A minibinder against a Fur family transcriptional regulator

The starting design was a 76-residue minibinder that set a strand and two helices against its target, a Fur family transcriptional regulator from Actinomycetes, possibly a single domain of it. All structures and outcomes here were computed, and none was tested experimentally.

Target sequence: MSGLPAAQAAIEQAAALLRARGDRMTAPRRAVLTALSRHSDHLTADQVVGAVADADPSVHRASVYRALETLSHLGVVQHVHVGHGTTTYHLADDELHLHAQCEHCGAVVDLPASLLDGVVDEVDRRHGFVLDPTHVALSGLCAACRARRSG

Starting binder: SNYMIPFRIIAEVDGKEFTVSFMVPDDPEILKELRDFAKAFKEHVRGLDFENQQEFEDDLDDFIEEYFRRLKEANQ

Predicted starting complex, target first:
Amino acid sequence: MSGLPAAQAAIEQAAALLRARGDRMTAPRRAVLTALSRHSDHLTADQVVGAVADADPSVHRASVYRALETLSHLGVVQHVHVGHGTTTYHLADDELHLHAQCEHCGAVVDLPASLLDGVVDEVDRRHGFVLDPTHVALSGLCAACRARRSG
Amino acid sequence: SNYMIPFRIIAEVDGKEFTVSFMVPDDPEILKELRDFAKAFKEHVRGLDFENQQEFEDDLDDFIEEYFRRLKEANQ
Repeated sequence: MSGLPAAQAAIEQAAALLRARGDRMTAPRRAVLTALSRHSDHLTADQVVGAVADADPSVHRASVYRALETLSHLGVVQHVHVGHGTTTYHLADDELHLHAQCEHCGAVVDLPASLLDGVVDEVDRRHGFVLDPTHVALSGLCAACRARRSG
Repeated sequence: SNYMIPFRIIAEVDGKEFTVSFMVPDDPEILKELRDFAKAFKEHVRGLDFENQQEFEDDLDDFIEEYFRRLKEANQ
């Protein structure tokens, strides 16, 4: 019950974005959004499959994986790679995010996507390439690890 | 904890290339299902005559959803 209004809001937002690009809300996409709206934590793809199956057993896991990719591309769902390649998914916040991973400890830092606005503009202007800043892989050294290596 | 690998399907019909990609766990069962899907996809696109990319992408999404919906029902 408590997750239903949040699910409806996410579904309506996704439907509007899909319509804007000439696409539509499908049953697997709706089921994924519903499942993610009921969880505050990041879920692996298999955890999303399980949550979808509990709500709509007619949805095949291949359709869940594809819906996750489509919804991630739209920016309605975000994914984070943690550790050695484990992918987790969650509903996007109101702001688009970049994910930077520390090469030393593996910590993931959420950064505003607007930090790359200048890069996006320059790449488009100079090369005609439309860069998606949310699919840029960022790595470096987090503040804690940098402090431990100072000297 | 699972990680995802790409599975890419390419079909060529009359000099046109049709591609669909999935990101899936490295799991023999889903990979077998995608290989079976690849055969159905290649047959499906052989019968198509689209004049624009958007028509193809809409049809592809319908085909994928229906294929896997039927597979799920058959396995229940």

The binder's M4, V24, P25 and I30 gathered around target Y65, while its second helix laid F68, L71 and K72 against target H60. Binder carboxylates paired with the target's R24, R29, R61 and R66. Each variant was built on the best design so far, the baseline, and compared with it. Mutated positions are always the binder's.

As for V to Y at position 20 with F to V at position 68, predicted binding ended up far worse, with no reliable pose. V20 had only grazed target R66, but F68 had rested on target H60 and A62. Valine may have been too short to fill that space, though the bulky tyrosine could also have been responsible.

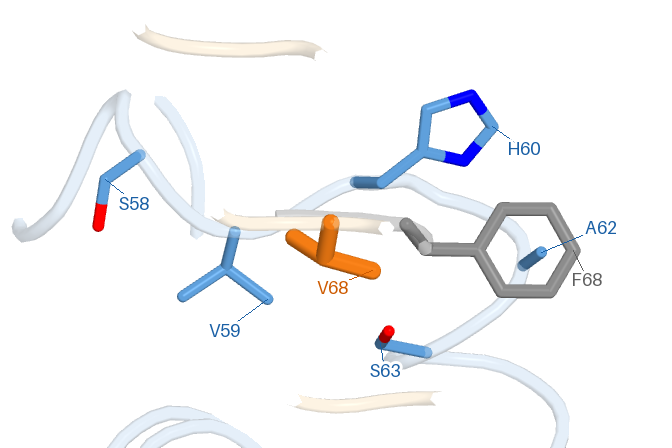
F to V at position 68, overlaid on the baseline pose near target H60, A62 and S63, with the old side chain gray, the new orange and target residues blue. Dashes in these pictures mark polar contacts in a single prediction; only those that persist from model to model count as bonds in the text.

Swapping in V to I at position 24 and D to N at position 58 left predicted binding about level. Isoleucine lay against target Y65 as valine had. Asparagine removed a negative charge near target D23 but found no steady partner, and binder N2 lost its backbone hydrogen bond to target T87. The starting design remained the baseline.

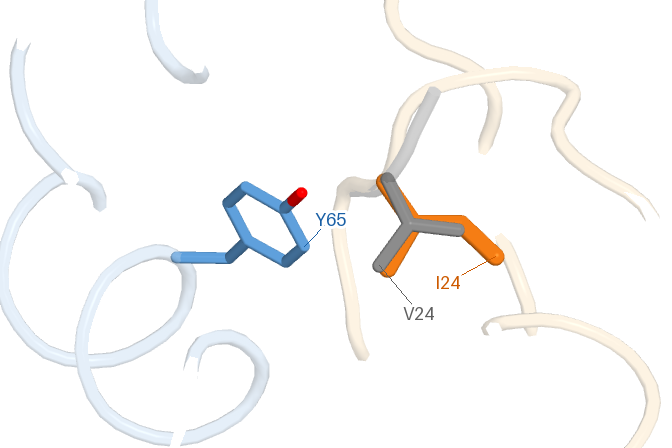
V to I at position 24, beside target Y65.

Under E to D at position 29 and F to L at position 68, modelled binding was far worse, and no dependable pose emerged. Both side chains shrank, which could have strained the salt bridge to target R61 or loosened the packing on target H60 and A62.

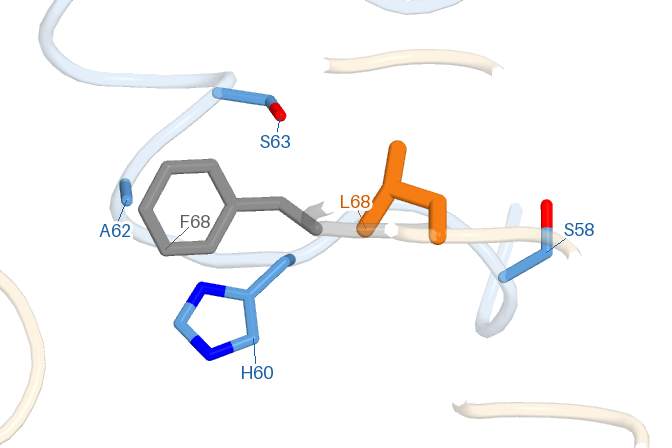
F to L at position 68, overlaid on the baseline pose near target H60, A62 and S63.

Once E to A at position 33 and D to N at position 58 were made together, binding was expected to increase. Alanine gave up a hydrogen bond to target H60, but N58 now hydrogen-bonded to the backbone of target G22, and binder Q54 reached target R21 and D23. A neutral amide plausibly suited this loop better than a second acid beside D23. Yet the same asparagine had brought no gain alongside I24, so it could not take sole credit. This variant became the baseline.

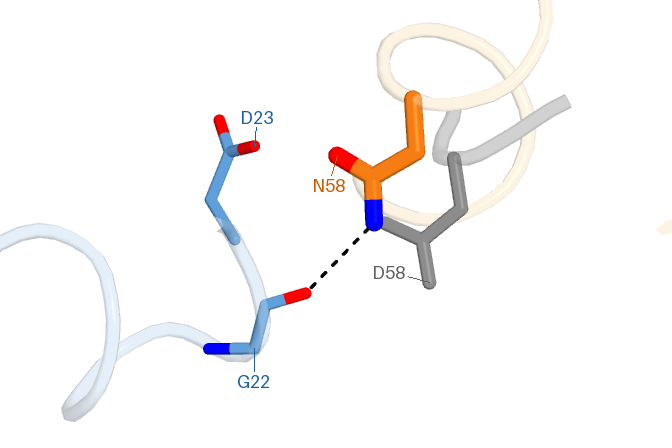
D to N at position 58, beside target G22 and D23.

With S to A at position 1 and M to S at position 4, the binder ended up far worse in predicted binding. Position 1 held no steady contact either way. M4 had leaned on target A45, whereas serine merely brushed target G85, and binder N58 and K72 lost their hydrogen bonds to the target backbone. Losing methionine's long nonpolar chain seemed the likelier cause.

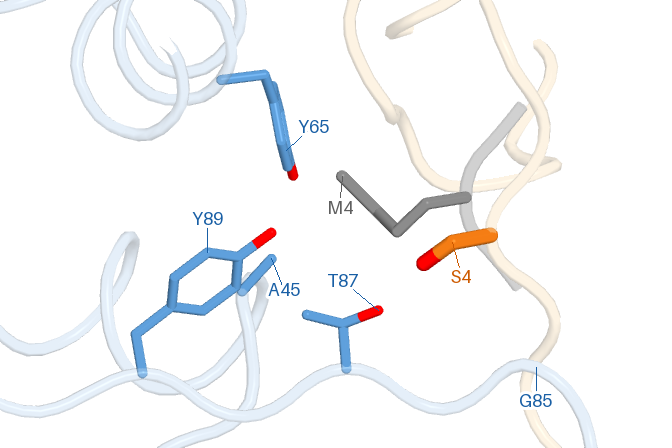
M to S at position 4, near target A45, Y65 and G85.

Putting in L to K at position 48 and E to L at position 57 gave a much weaker binder in the prediction, without a credible pose. Leucine could not keep E57's salt bridge to target R66. L48 had no steady target contact, but a charge there might have disturbed the binder's own fold.

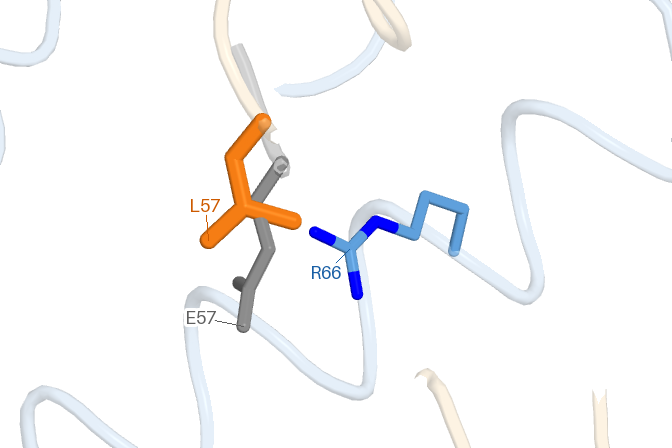
E to L at position 57, overlaid on the baseline pose beside target R66.

Under N to V at position 2 and P to I at position 25, computed binding was much poorer and the placement uncertain. N2 had only skimmed target T44, D46 and T86, while P25 had sat against target Y65. Isoleucine is also nonpolar, so proline's ring shape or backbone restraint may have mattered.

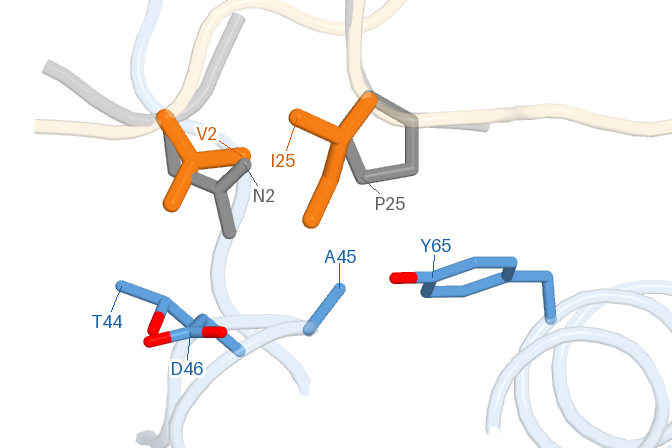
N to V at position 2 and P to I at position 25, overlaid on the baseline pose near target T44, D46 and Y65.

Once F to Y at position 22 and N to Q at position 58 were introduced, binding was expected to fall steeply, and no pose could be trusted. F22 had nestled against target Y65, R66 and E69, perhaps leaving no room for a hydroxyl. Glutamine's extra length might equally have spoiled the hydrogen bond to the backbone of target G22.

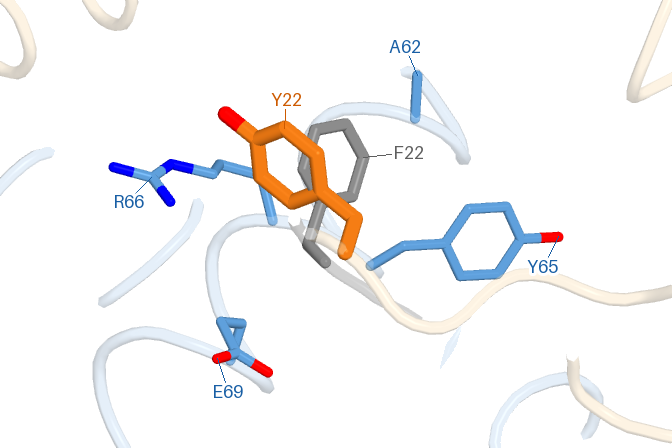
F to Y at position 22, overlaid on the baseline pose near target Y65, R66 and E69.

As for E to D at position 65 with K to R at position 72, predicted binding ended up worse. Aspartate still touched target P28. Arginine lay on target S58 but dropped lysine's hydrogen bond to the backbone of target P57, and a new bond from binder R69 to target S58 apparently did not compensate. Keeping the charges was not enough.

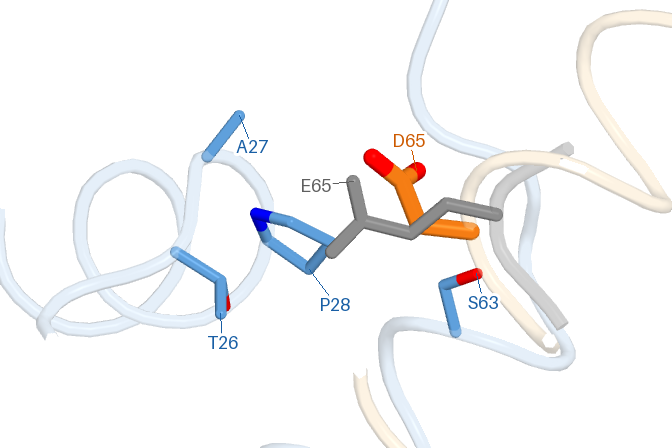
E to D at position 65, near target T26, A27 and P28.

Swapping in Y to L at position 3 and I to M at position 64 made a stronger binder in the prediction. Y3 had barely reached target H84 and G85, and leucine made no lasting contact. I64 had touched target A62, whereas methionine lay along target S63 and R66. Binder I30 and L34 now packed against A62, and binder E29 paired with target R61. The flexible methionine may have let the helices settle more snugly, although its effect was not isolated. Both mutations joined the baseline.

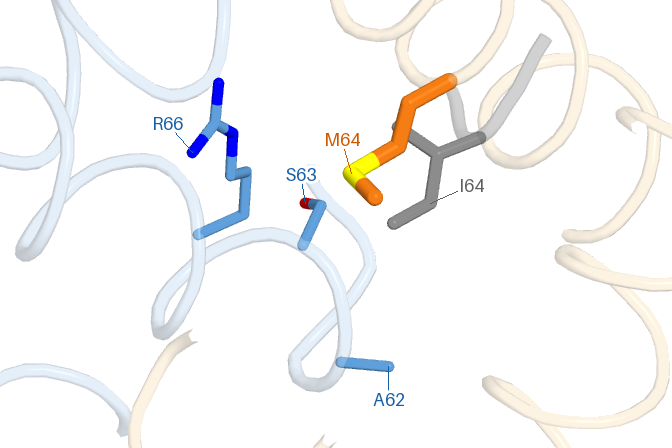
I to M at position 64, near target A62, S63 and R66.

Under A to E at position 33 and N to T at position 52, modelled binding was essentially unaffected. Position 52 stayed clear of the target. The restored glutamate formed a salt bridge with target R61, but binder D27 lost its own, and binder I30 and L34 came off target A62. This looked like an even trade, and the baseline stood.

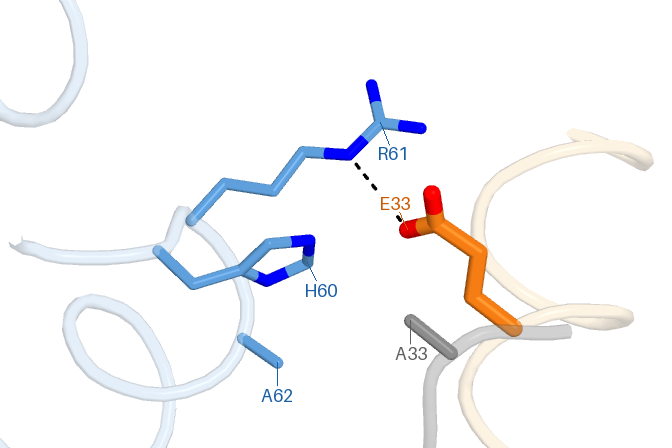
A to E at position 33, near target H60, R61 and A62.

Once V to Q at position 20 and N to Y at position 58 were combined, binding was expected to drop sharply, with no convincing pose. N58 had hydrogen-bonded to the backbone of target R21 and G22, a fit that a large ring could upset. V20 hardly touched the target, so any harm there may have involved the binder's own strand.

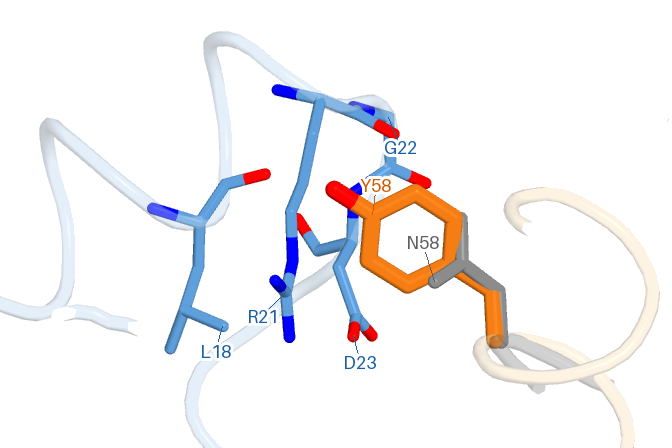
N to Y at position 58, overlaid on the baseline pose near target R21, G22 and D23.

As for N to Y at position 58 with M to E at position 64, the binder ended up worse in predicted binding. Here tyrosine was accommodated, bonding to the backbone of target G22 and packing on target D23 and R24, which cast suspicion on Q20 in the previous variant. E64 hydrogen-bonded to target S63 and paired with target R66, but binder E57 lost its bridge to that arginine and binder I30 left target A62. The new acid may simply have displaced an existing partner.

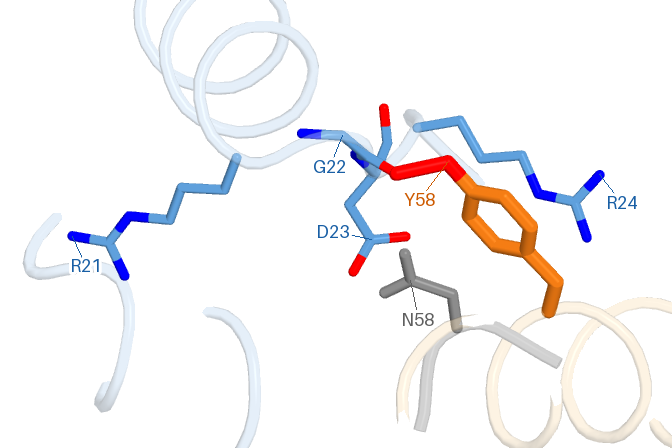
N to Y at position 58, near target G22, D23 and R24.

Swapping in N to D at position 58 and L to K at position 71 greatly weakened predicted binding. Aspartate gained a salt bridge with target R24 but brought negative charge back beside target D23. Lysine abandoned leucine's packing on target H60, and binder M4 lost target A45. Either mutation could have done the damage.

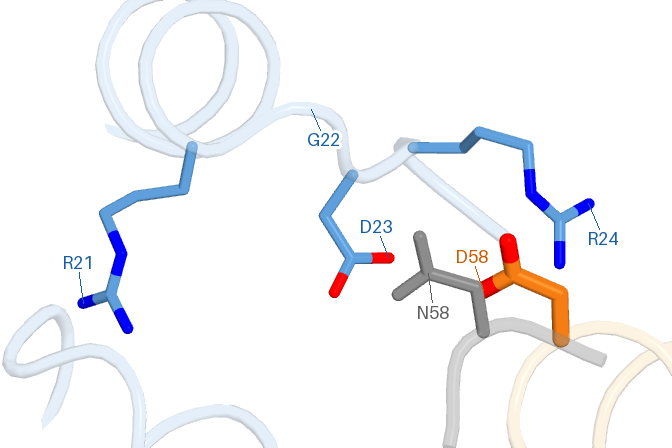
N to D at position 58, near target G22, D23 and R24.

Under N to D at position 58 and K to F at position 72, computed binding was far worse, and the pose shifted. D58 kept no steady contact. K72 had held target P57, S58 and H60, whereas phenylalanine landed on target R19. Removing polar contacts from both ends of the helix may have let the binder slide.

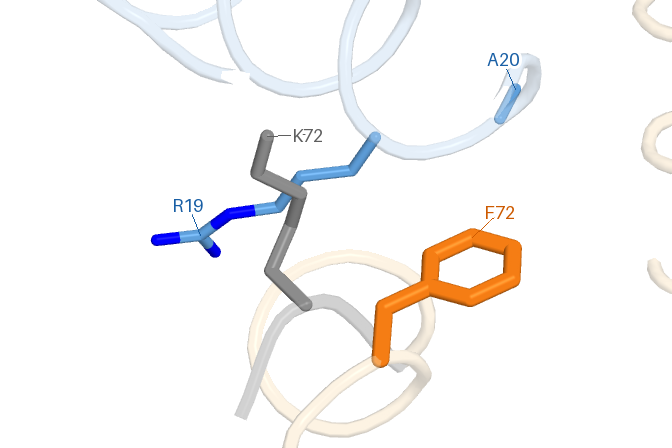
K to F at position 72, near target R19 and A20, with the old binder laid onto the new pose.

Once S to K at position 21 and F to Q at position 68 were in place, binding was expected to decrease greatly, and the pose was unresolved. S21 had only brushed target E69, while F68 had covered target H60, A62 and S63. Valine, leucine and glutamine at 68 had each accompanied a large predicted loss, pointing to the aromatic ring, though none was tried alone.

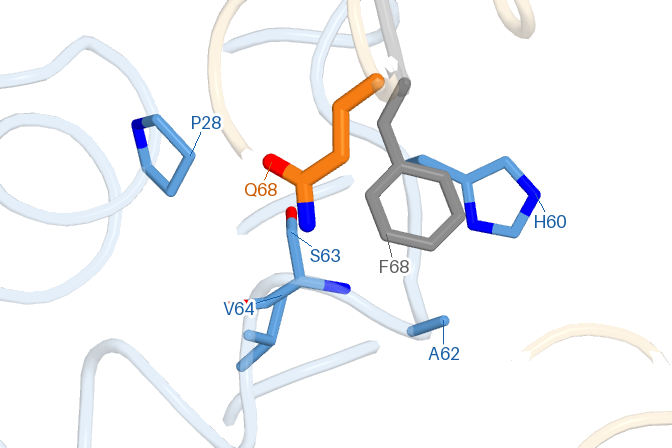
F to Q at position 68, overlaid on the baseline pose near target H60, A62 and S63.

With I to P at position 30 and L to F at position 60, predicted binding ended up far worse, without a reliable pose. I30 had fitted against target R61, A62 and Y65, and proline could both remove that packing and distort the helix. L60 had scarcely met target R66, but a larger ring might have crowded the binder's core.

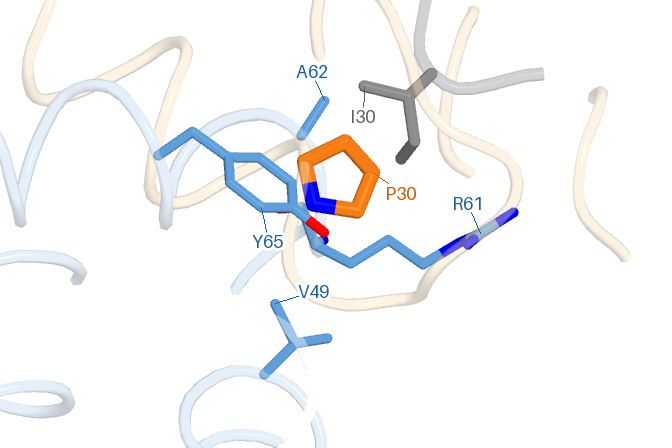
I to P at position 30, overlaid on the baseline pose near target R61, A62 and Y65.

The best design overall carried Y to L at position 3, E to A at position 33, D to N at position 58 and I to M at position 64. It had a confidently modelled interface and was predicted to bind far better than the start.

Final binder: SNLMIPFRIIAEVDGKEFTVSFMVPDDPEILKALRDFAKAFKEHVRGLDFENQQEFENDLDDFMEEYFRRLKEANQ

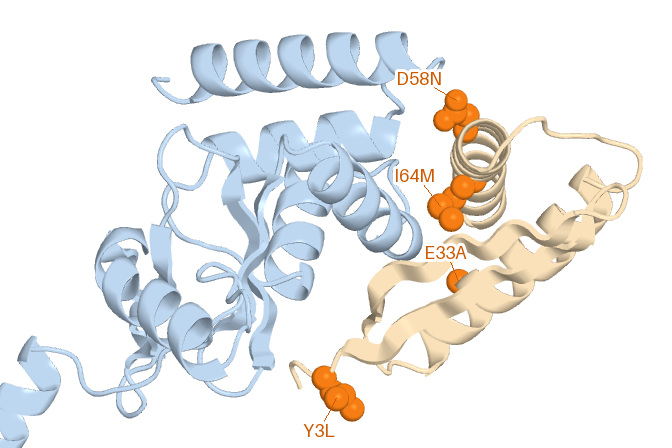
The final complex, with the target pale blue, the binder pale orange and the side chains that differ from the start as orange spheres.

Since mutations came in pairs, the lessons for single positions remained inferences. The predictions favored a nonpolar cradle for target Y65, built from binder M4, F22, P25, I30 and valine or isoleucine at 24. Along target P57 to R66, they favored methionine at 64, an aromatic ring at 68, leucine at 71 and lysine at 72. Binder acids at 27, 29, 57, 61, 62 and 65 met the target's arginines, while a small neutral amide at 58 suited the backbone beside target D23. The predictions argued against shrinking or charging the packing residues, shortening the glutamates, putting proline into the first helix, or placing an acid at 58. Extra salt bridges brought no predicted gain when existing contacts were lost in exchange.